Substitutions in a nanobody designed against a Paramagnetospirillum peptidase domain

The target was the peptidase S24/S26A/S26B/S26C domain-containing protein from Paramagnetospirillum marisnigri.

Target sequence: MRGSLPVYGVAACHNGHSGFEMNTGEVVDRVTCPPALAAVKGAYGLYAVDDSMEPRYFHGELLYVNPAKPAQAGSFVVIQFRPEHEGGAIRAIVKRLVKRTPTKLTVEQYNPPGTFDVDADEVMSVHRIMNGDELF

Starting nanobody, numbered sequentially along the chain: QVKLEESGGGLVQAGGSLRLSCAASGRTFSIDFMGWFRQTPGKERELVAAIKFSDGRTHYADSVKGRFTISRDNAKSTVYLQMNSLKPEDTAVYYCAADVPGSTGMYWGPGTQVTVSS

In silico complex, binder last:
């Protein structure tokens, strides 16, 4: 594959938590890198693994992720959580970022609709998901 | 900003049909999807049906599949929900909603009551 954008492996969480586990050591696909991501170090893809963001993102839809672009209120994001122990799986969720304070991220989903808070001290990273009009 | 206005709600007998309409106005060119949510007393709001503007792909709640159909009229920025074979459990306030990427939340209509009598 000469597309240059890696798509990382994902799996359902083991312990019934919402979201998914990411494995950045496993490239399950490679796709054509959109122009907007061509110079972005660390850009990657994920296939959406649940329906909580439908109809914004359907299960199995390819998400294009820019880890270098700041997330703002209104952005769609991949939030990675700190592992429970060293070498543990990285749990992640896909949500809309509503607001961010030093102690909390408030996020939104559509199915079922709702908002909830995430403790900032549990968050390892927040990566921006790119919109289609930003990519091509 | 986007404004949404629903119409078409009302009282109907079980087995009957209703058609809801939602007209969007304002800065509608940025809408990613529009859809219908409903809320019954004592329950949280649920997604019923939605249509993605870029490609027309649809979502339906399992409880309404085969009975409800969402469609849109691109020229009018309007979506419709055709509700057939209505059941008493479909009784709810139905809210039209629109998603604009980059907004801090969804835009909501004021809601329209649908009551299905047995």
């Amino acid at each position: 594959m000469r597309g240059s954008l890696p798509v990382y492996g994902v799996a359902a969480c083991h312990n019934g938590h919402s979201g998914f586990e990411m494995n950045t050591g496993e490239v399950v696909d490679r796709v054509t890198c959109p122009p907007a991501l061509a110079a972005v170090k660390g850009a990657y893809g994920l296939y959406a693994v649940d329906d909580s963001m439908e109809p914004r993102y359907f299960h199995g839809e390819l998400l294009y992720v820019n880890p270098a672009k700041p997330a703002q209120a209104g952005s769609f994001v991949v939030i990675q959580f700190r592992p429970e122990h060293e070498g543990g799986a990285i749990r992640a969720i896909v949500k809309r970022l509503v607001k961010r304070t030093p102690t909390k991220l408030t996020v939104e989903q559509y199915n079922p609709p709702g908002t909830f808070d995430v403790d900032a001290d549990e968050v390892m990273s927040v990566h921006r998901i790119m919109n289609g009009d930003e990519l091509f | 900003q986007v404004k949404l206005e629903e119409s078409g709600g009302g009282l109907v007998q079980a087995g009957g049909s209703l058609r809801l309409s939602c007209a969007a106005s304002g800065r509608t060119f940025s809408i990613d999807f529009m859809g219908w949510f409903r809320q019954t007393p004592g329950k949280e709001r649920e997604l019923v049906a939605a249509i993605k503007f870029s490609d027309g792909r649809t979502h339906y709640a399992d409880s309404v599949k085969g009975r409800f159909t969402i469609s849109r009229d691109n020229a009018k920025s309007t979506v419709y929900l055709q509700m057939n074979s209505l059941k008493p459990e479909d009784t709810a306030v139905y809210y039209c909603a629109a998603d604009v990427p980059g907004s801090t939340g969804m835009y909501w209509g004021p809601g329209t009551q649908v009551t299905v009598s047995s």

All structures and binding outcomes described here were computed by a predictive model, not measured.

Against the starting design, F33I/G105A likely lost on binding by a wide margin. The binder's F33, in CDR1, had rested against target P55, R56 and Y110, while G105, in CDR3, only grazed target R96 and E108. The variant could not be placed reliably on the target. Losing the flat aromatic ring was a plausible cause, but the two substitutions were not separated, and both were dropped.

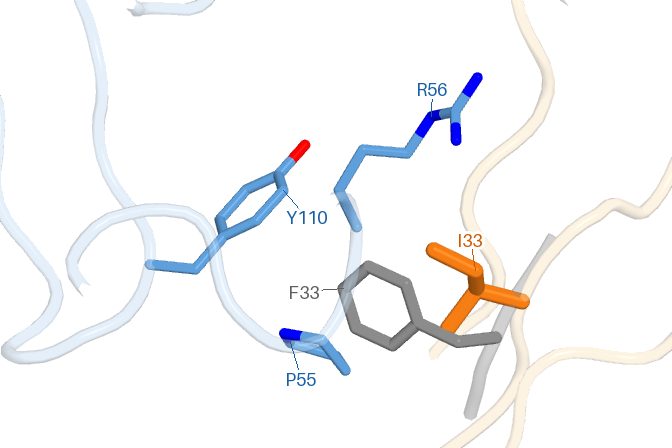
F33I beside target P55, R56 and Y110, with the old side chain in gray, the new one in orange and the target's residues in blue. Dashes in these pictures mark polar contacts in a single prediction; the discussion ignores those that don't recur across predictions.

In the D32N variant, predicted recognition of the target improved over the starting design. This CDR1 aspartate had formed a salt bridge with target R56. Asparagine gave up the charge but stayed against R56, and the binder's R57, in CDR2, gained a salt bridge with target E61. The original charge pair was apparently dispensable, perhaps because the loops could settle differently without it. This variant became the current lead.

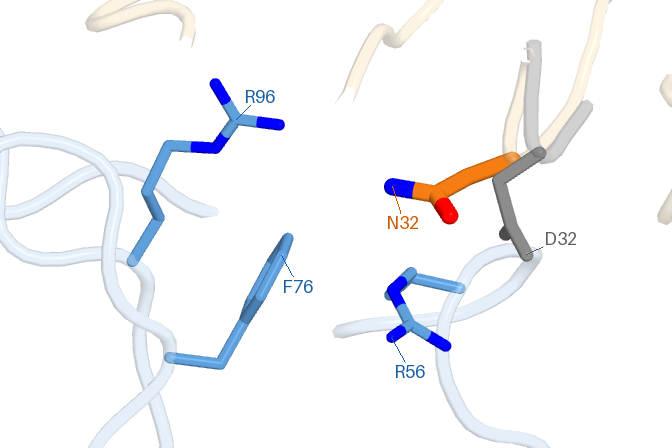
D32N with target R56, F76 and R96.

When F33H was introduced into the current lead, predicted binding declined sharply. The model found no dependable arrangement for the complex. Histidine keeps a flat ring but is smaller and more polar than phenylalanine, so it probably made a poor cover for the surface formed by target P55, R56 and Y110. The lead kept F33.

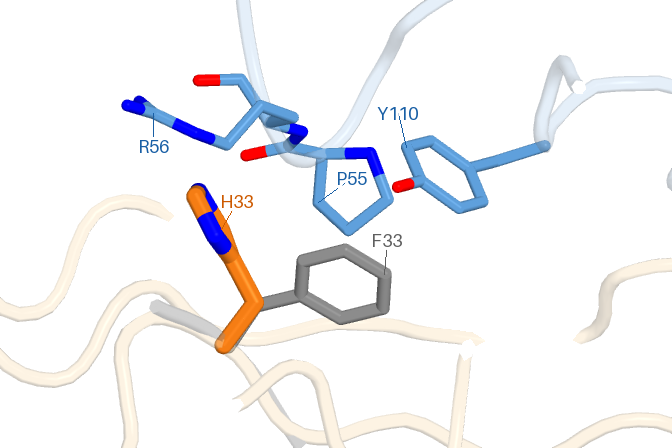
F33H, laid onto the earlier design's pose, with target P55, R56 and Y110.

With G105W applied, contact with the target was expected to weaken greatly. Glycine had made only glancing contact with target R96 and E108, and the tryptophan variant had no trustworthy pose. A broad, rigid ring may have been hard to accommodate there, though no new contacts were available to confirm that. It was discarded.

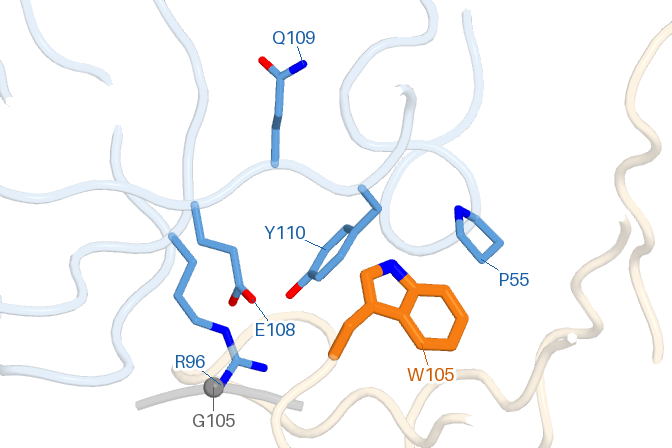
G105W, laid onto the earlier design's pose, with target P55, R96, E108, Q109 and Y110.

Against the current lead, T58V/H59G likely lost heavily on binding. In CDR2, position 58 only brushed target F58, whether threonine or valine. The binder's H59 had hydrogen bonded to target E54 and leaned on F58, whereas glycine lost the bond and scarcely reached the ring. The salt bridge from binder R57 to target E61 also disappeared. Removing the histidine side chain seemed the likelier cause, although this step did not isolate it. Neither substitution was kept.

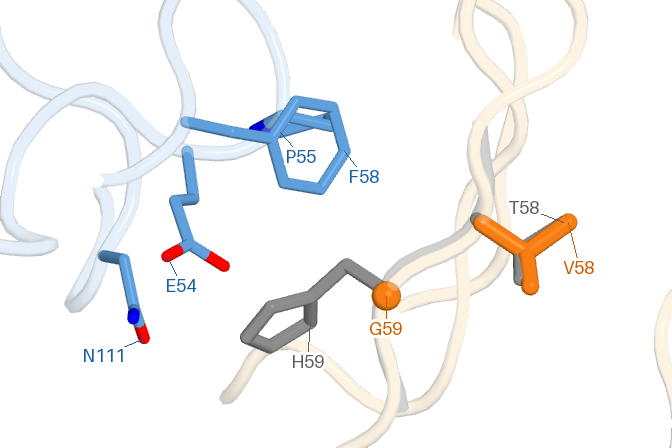
T58V/H59G with target E54, P55, F58 and N111.

In the H59Y variant, predicted recognition was about equal to that of the current lead. Tyrosine lay against target E54, F58 and N111, and hydrogen bonded to N111 instead of E54. Binder R57 again lost its salt bridge to E61. The new contacts appeared to offset the lost ones, suggesting that either polar ring could serve here. The lead retained histidine.

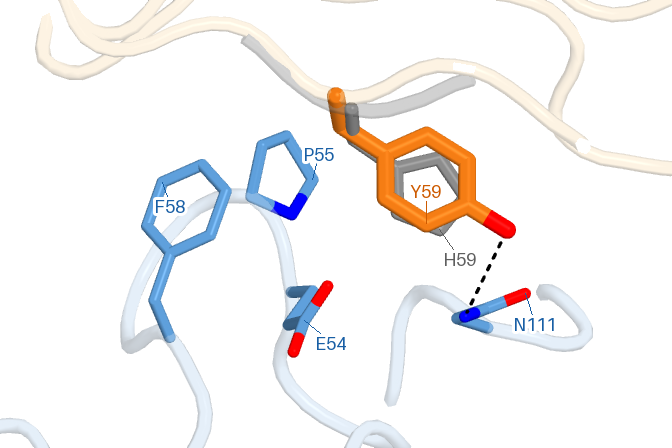
H59Y with target E54, P55, F58 and N111.

When D99Y was introduced, modelled binding fell steeply. The binder's D99, in CDR3, had made a salt bridge with target R96 and a hydrogen bond with Y110. Tyrosine replaced these with packing against target R56 and F76, while binder T104 left target A73 and gained a backbone hydrogen bond with R96. Packing was apparently a poor exchange for a carboxylate beside the target's arginines, and D99 stayed.

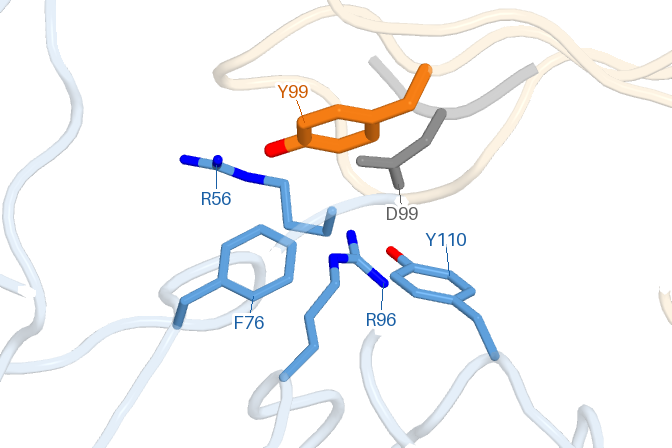
D99Y with target R56, F76, R96 and Y110.

Applying F33W/K52I was expected to weaken contact with the target severely. The binder's K52, in CDR2, had hydrogen bonded to the backbone of target R56, despite their like charges, and had also packed against F58 and paired with E61. Isoleucine could supply neither polar interaction, and tryptophan enlarged the ring facing target P55, R56 and Y110. Either could explain why the variant lacked a reliable pose, and both were set aside.

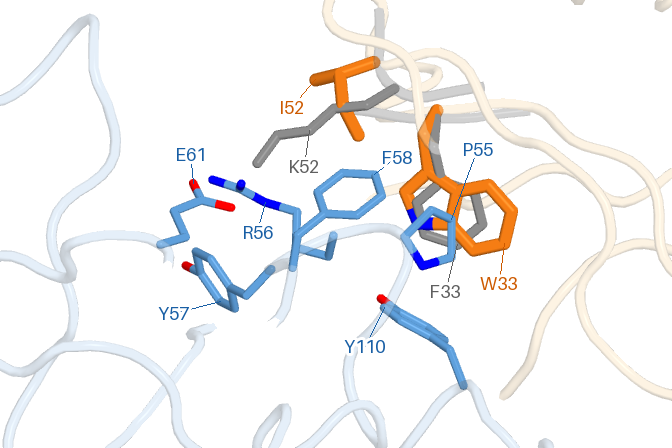
F33W/K52I with target P55, R56, Y57, F58, E61 and Y110.

Against the current lead, T58S/T104M likely lost on binding. Serine, like threonine, just skimmed target F58. In CDR3, methionine kept the contact with target A73 and added a backbone hydrogen bond with R96. These contacts did not explain the decline, and the pair was not carried forward.

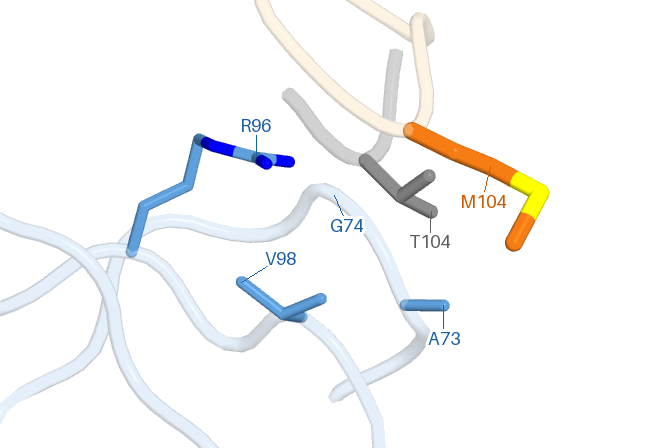
T104M with target A73, G74, R96 and V98.

In the G102R variant, computed recognition roughly matched that of the current lead. This CDR3 glycine had made only light contact with target A73 and G74. Arginine reached a salt bridge with target E134 but also came near the positive R128, so attraction and repulsion may have cancelled. The lead was unchanged.

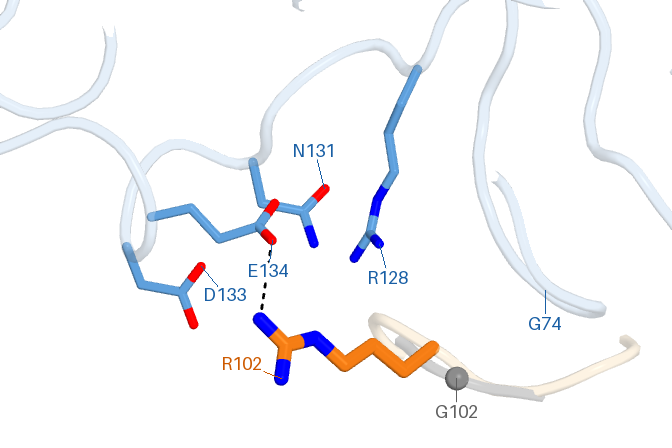
G102R with target G74, R128, N131, D133 and E134.

When G105N was introduced, predicted binding declined. Asparagine grazed target R96 and no longer reached E108. It may have sacrificed glycine's backbone freedom without a useful contact in return, and it was not adopted.

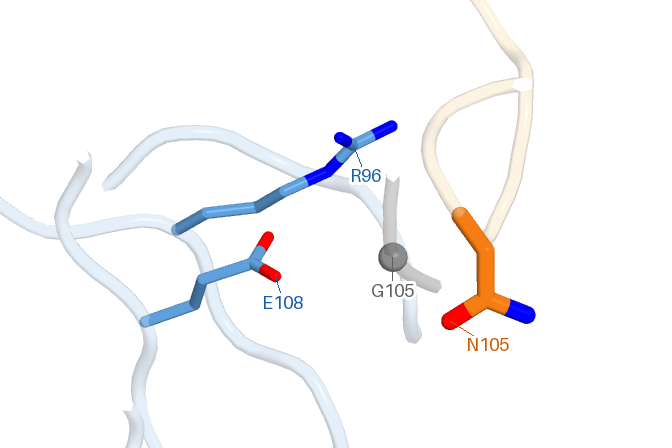
G105N with target R96 and E108.

With M106L applied, contact with the target was expected to strengthen. Both side chains at this CDR3 position sat against target Y110. Around it, binder D99 traded its hydrogen bond to Y110 for a salt bridge with target R56, keeping the one with R96, and binder S103 added a hydrogen bond to R96. The branched, less flexible leucine may have seated the loop better against these arginines. M106L joined D32N in the current lead.

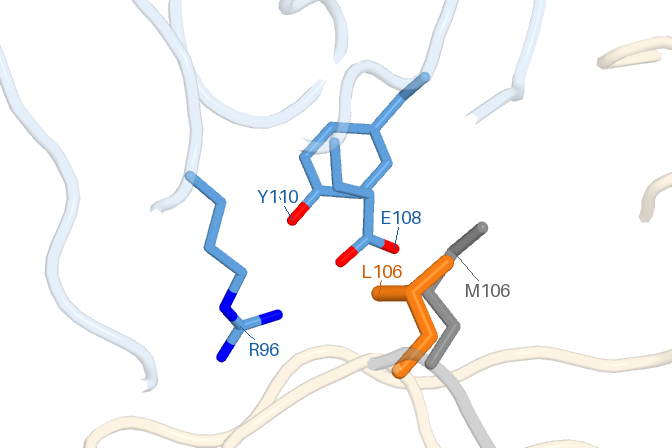
M106L with target R96, E108 and Y110.

Against the current lead, F33L/D99E likely lost badly on binding. No credible pose emerged. Leucine removed the ring facing target P55, R56 and Y110, while glutamate kept the negative charge but lengthened a side chain already bridging target R56 and R96. Their effects could not be told apart, and both were dropped.

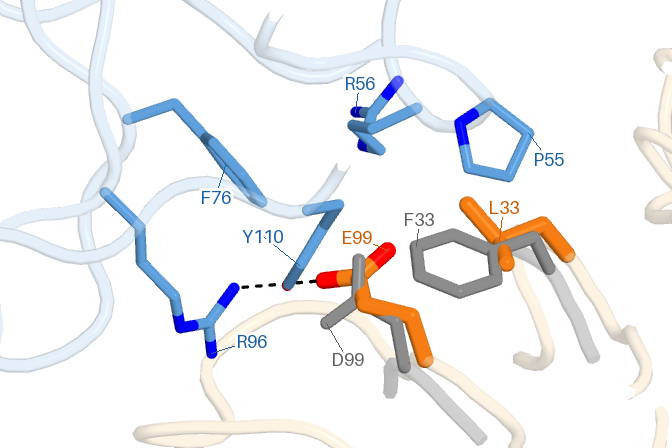
F33L/D99E with target P55, R56, F76, R96 and Y110.

In the F33Y/S103T variant, predicted recognition was far poorer than in the current lead. Again the binder could not be positioned with confidence. Tyrosine added a hydroxyl to the ring at 33, and threonine added a methyl group where S103 had hydrogen bonded to target R96 through both backbone and side chain. Either small addition might have disturbed a close fit, so neither could be singled out. The lead stood.

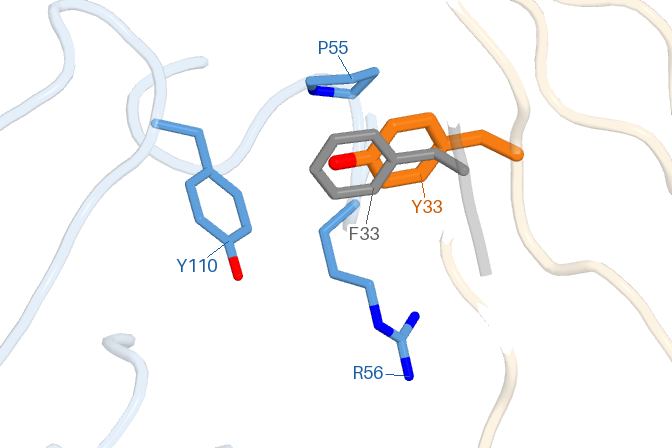
F33Y with target P55, R56 and Y110.

When K52R/G105R was introduced, predicted binding improved. R52 preserved the lysine's hydrogen bond to the target R56 backbone, its packing on F58 and its salt bridge with E61, but no longer showed the close like-charge approach to R56. R105 lay against target V98, a contact that a long, flexible side chain could plausibly reach where tryptophan and asparagine had fared poorly. Binder L106 gained a backbone hydrogen bond with target E108, binder H59 shifted its packing from target F58 to E54, and binder N32 left R56. Both substitutions were kept, though their separate contributions remained unknown.

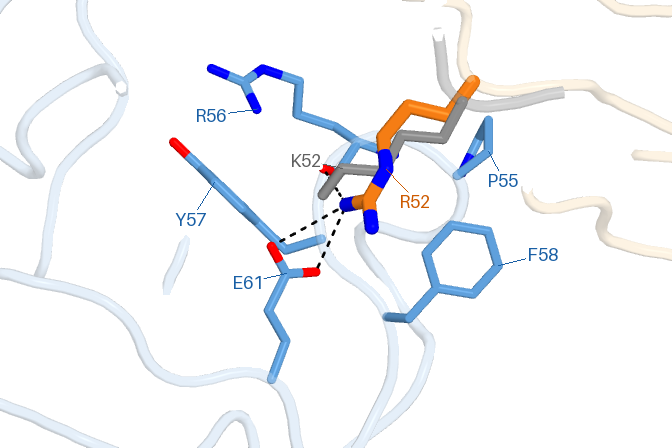
K52R with target P55, R56, Y57, F58 and E61.

The best design overall carried D32N/K52R/G105R/M106L. It had a confidently modelled interface and was predicted to bind far better than the starting nanobody.

Final sequence: QVKLEESGGGLVQAGGSLRLSCAASGRTFSINFMGWFRQTPGKERELVAAIRFSDGRTHYADSVKGRFTISRDNAKSTVYLQMNSLKPEDTAVYYCAADVPGSTRLYWGPGTQVTVSS

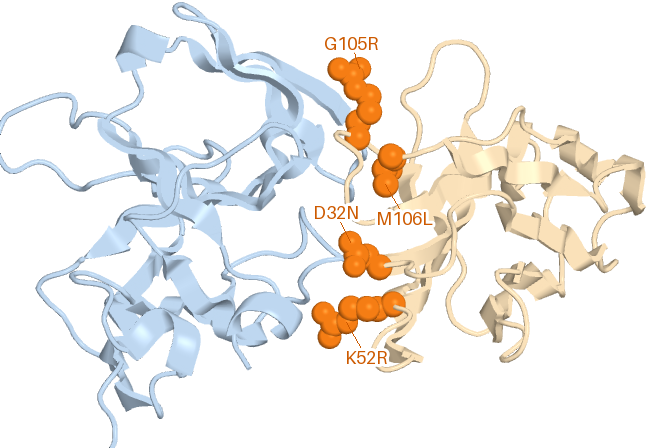
The whole final complex, with the target in pale blue, the binder in pale orange and the side chains that differ from the start as orange spheres.

For this target, the predictions favored phenylalanine at binder position 33, covering target P55, R56 and Y110. Every variant that replaced it lost a reliable pose, although only histidine was tested alone. They also favored aspartate at 99 between target R56 and R96, serine at 103 bonding to R96, and leucine at 106 against Y110. In CDR2, the preferred features were a long, positive side chain at 52 reaching target E61 and the R56 backbone, and a polar ring, histidine or tyrosine, at 59 beside target E54 and F58. Framework residues F37, R45 and L47 rested on target P113 and N111 but were never varied.

Neutral asparagine was preferred to aspartate at binder position 32, and arginine at 105 was favorable at least in company with R52. The predictions argued against replacing F33, putting tyrosine at 99 or putting tryptophan or asparagine at 105, and, from paired substitutions only, against stripping the polar side chains from 52 or 59. An extra salt bridge near a like charge, as at 102, brought no predicted gain.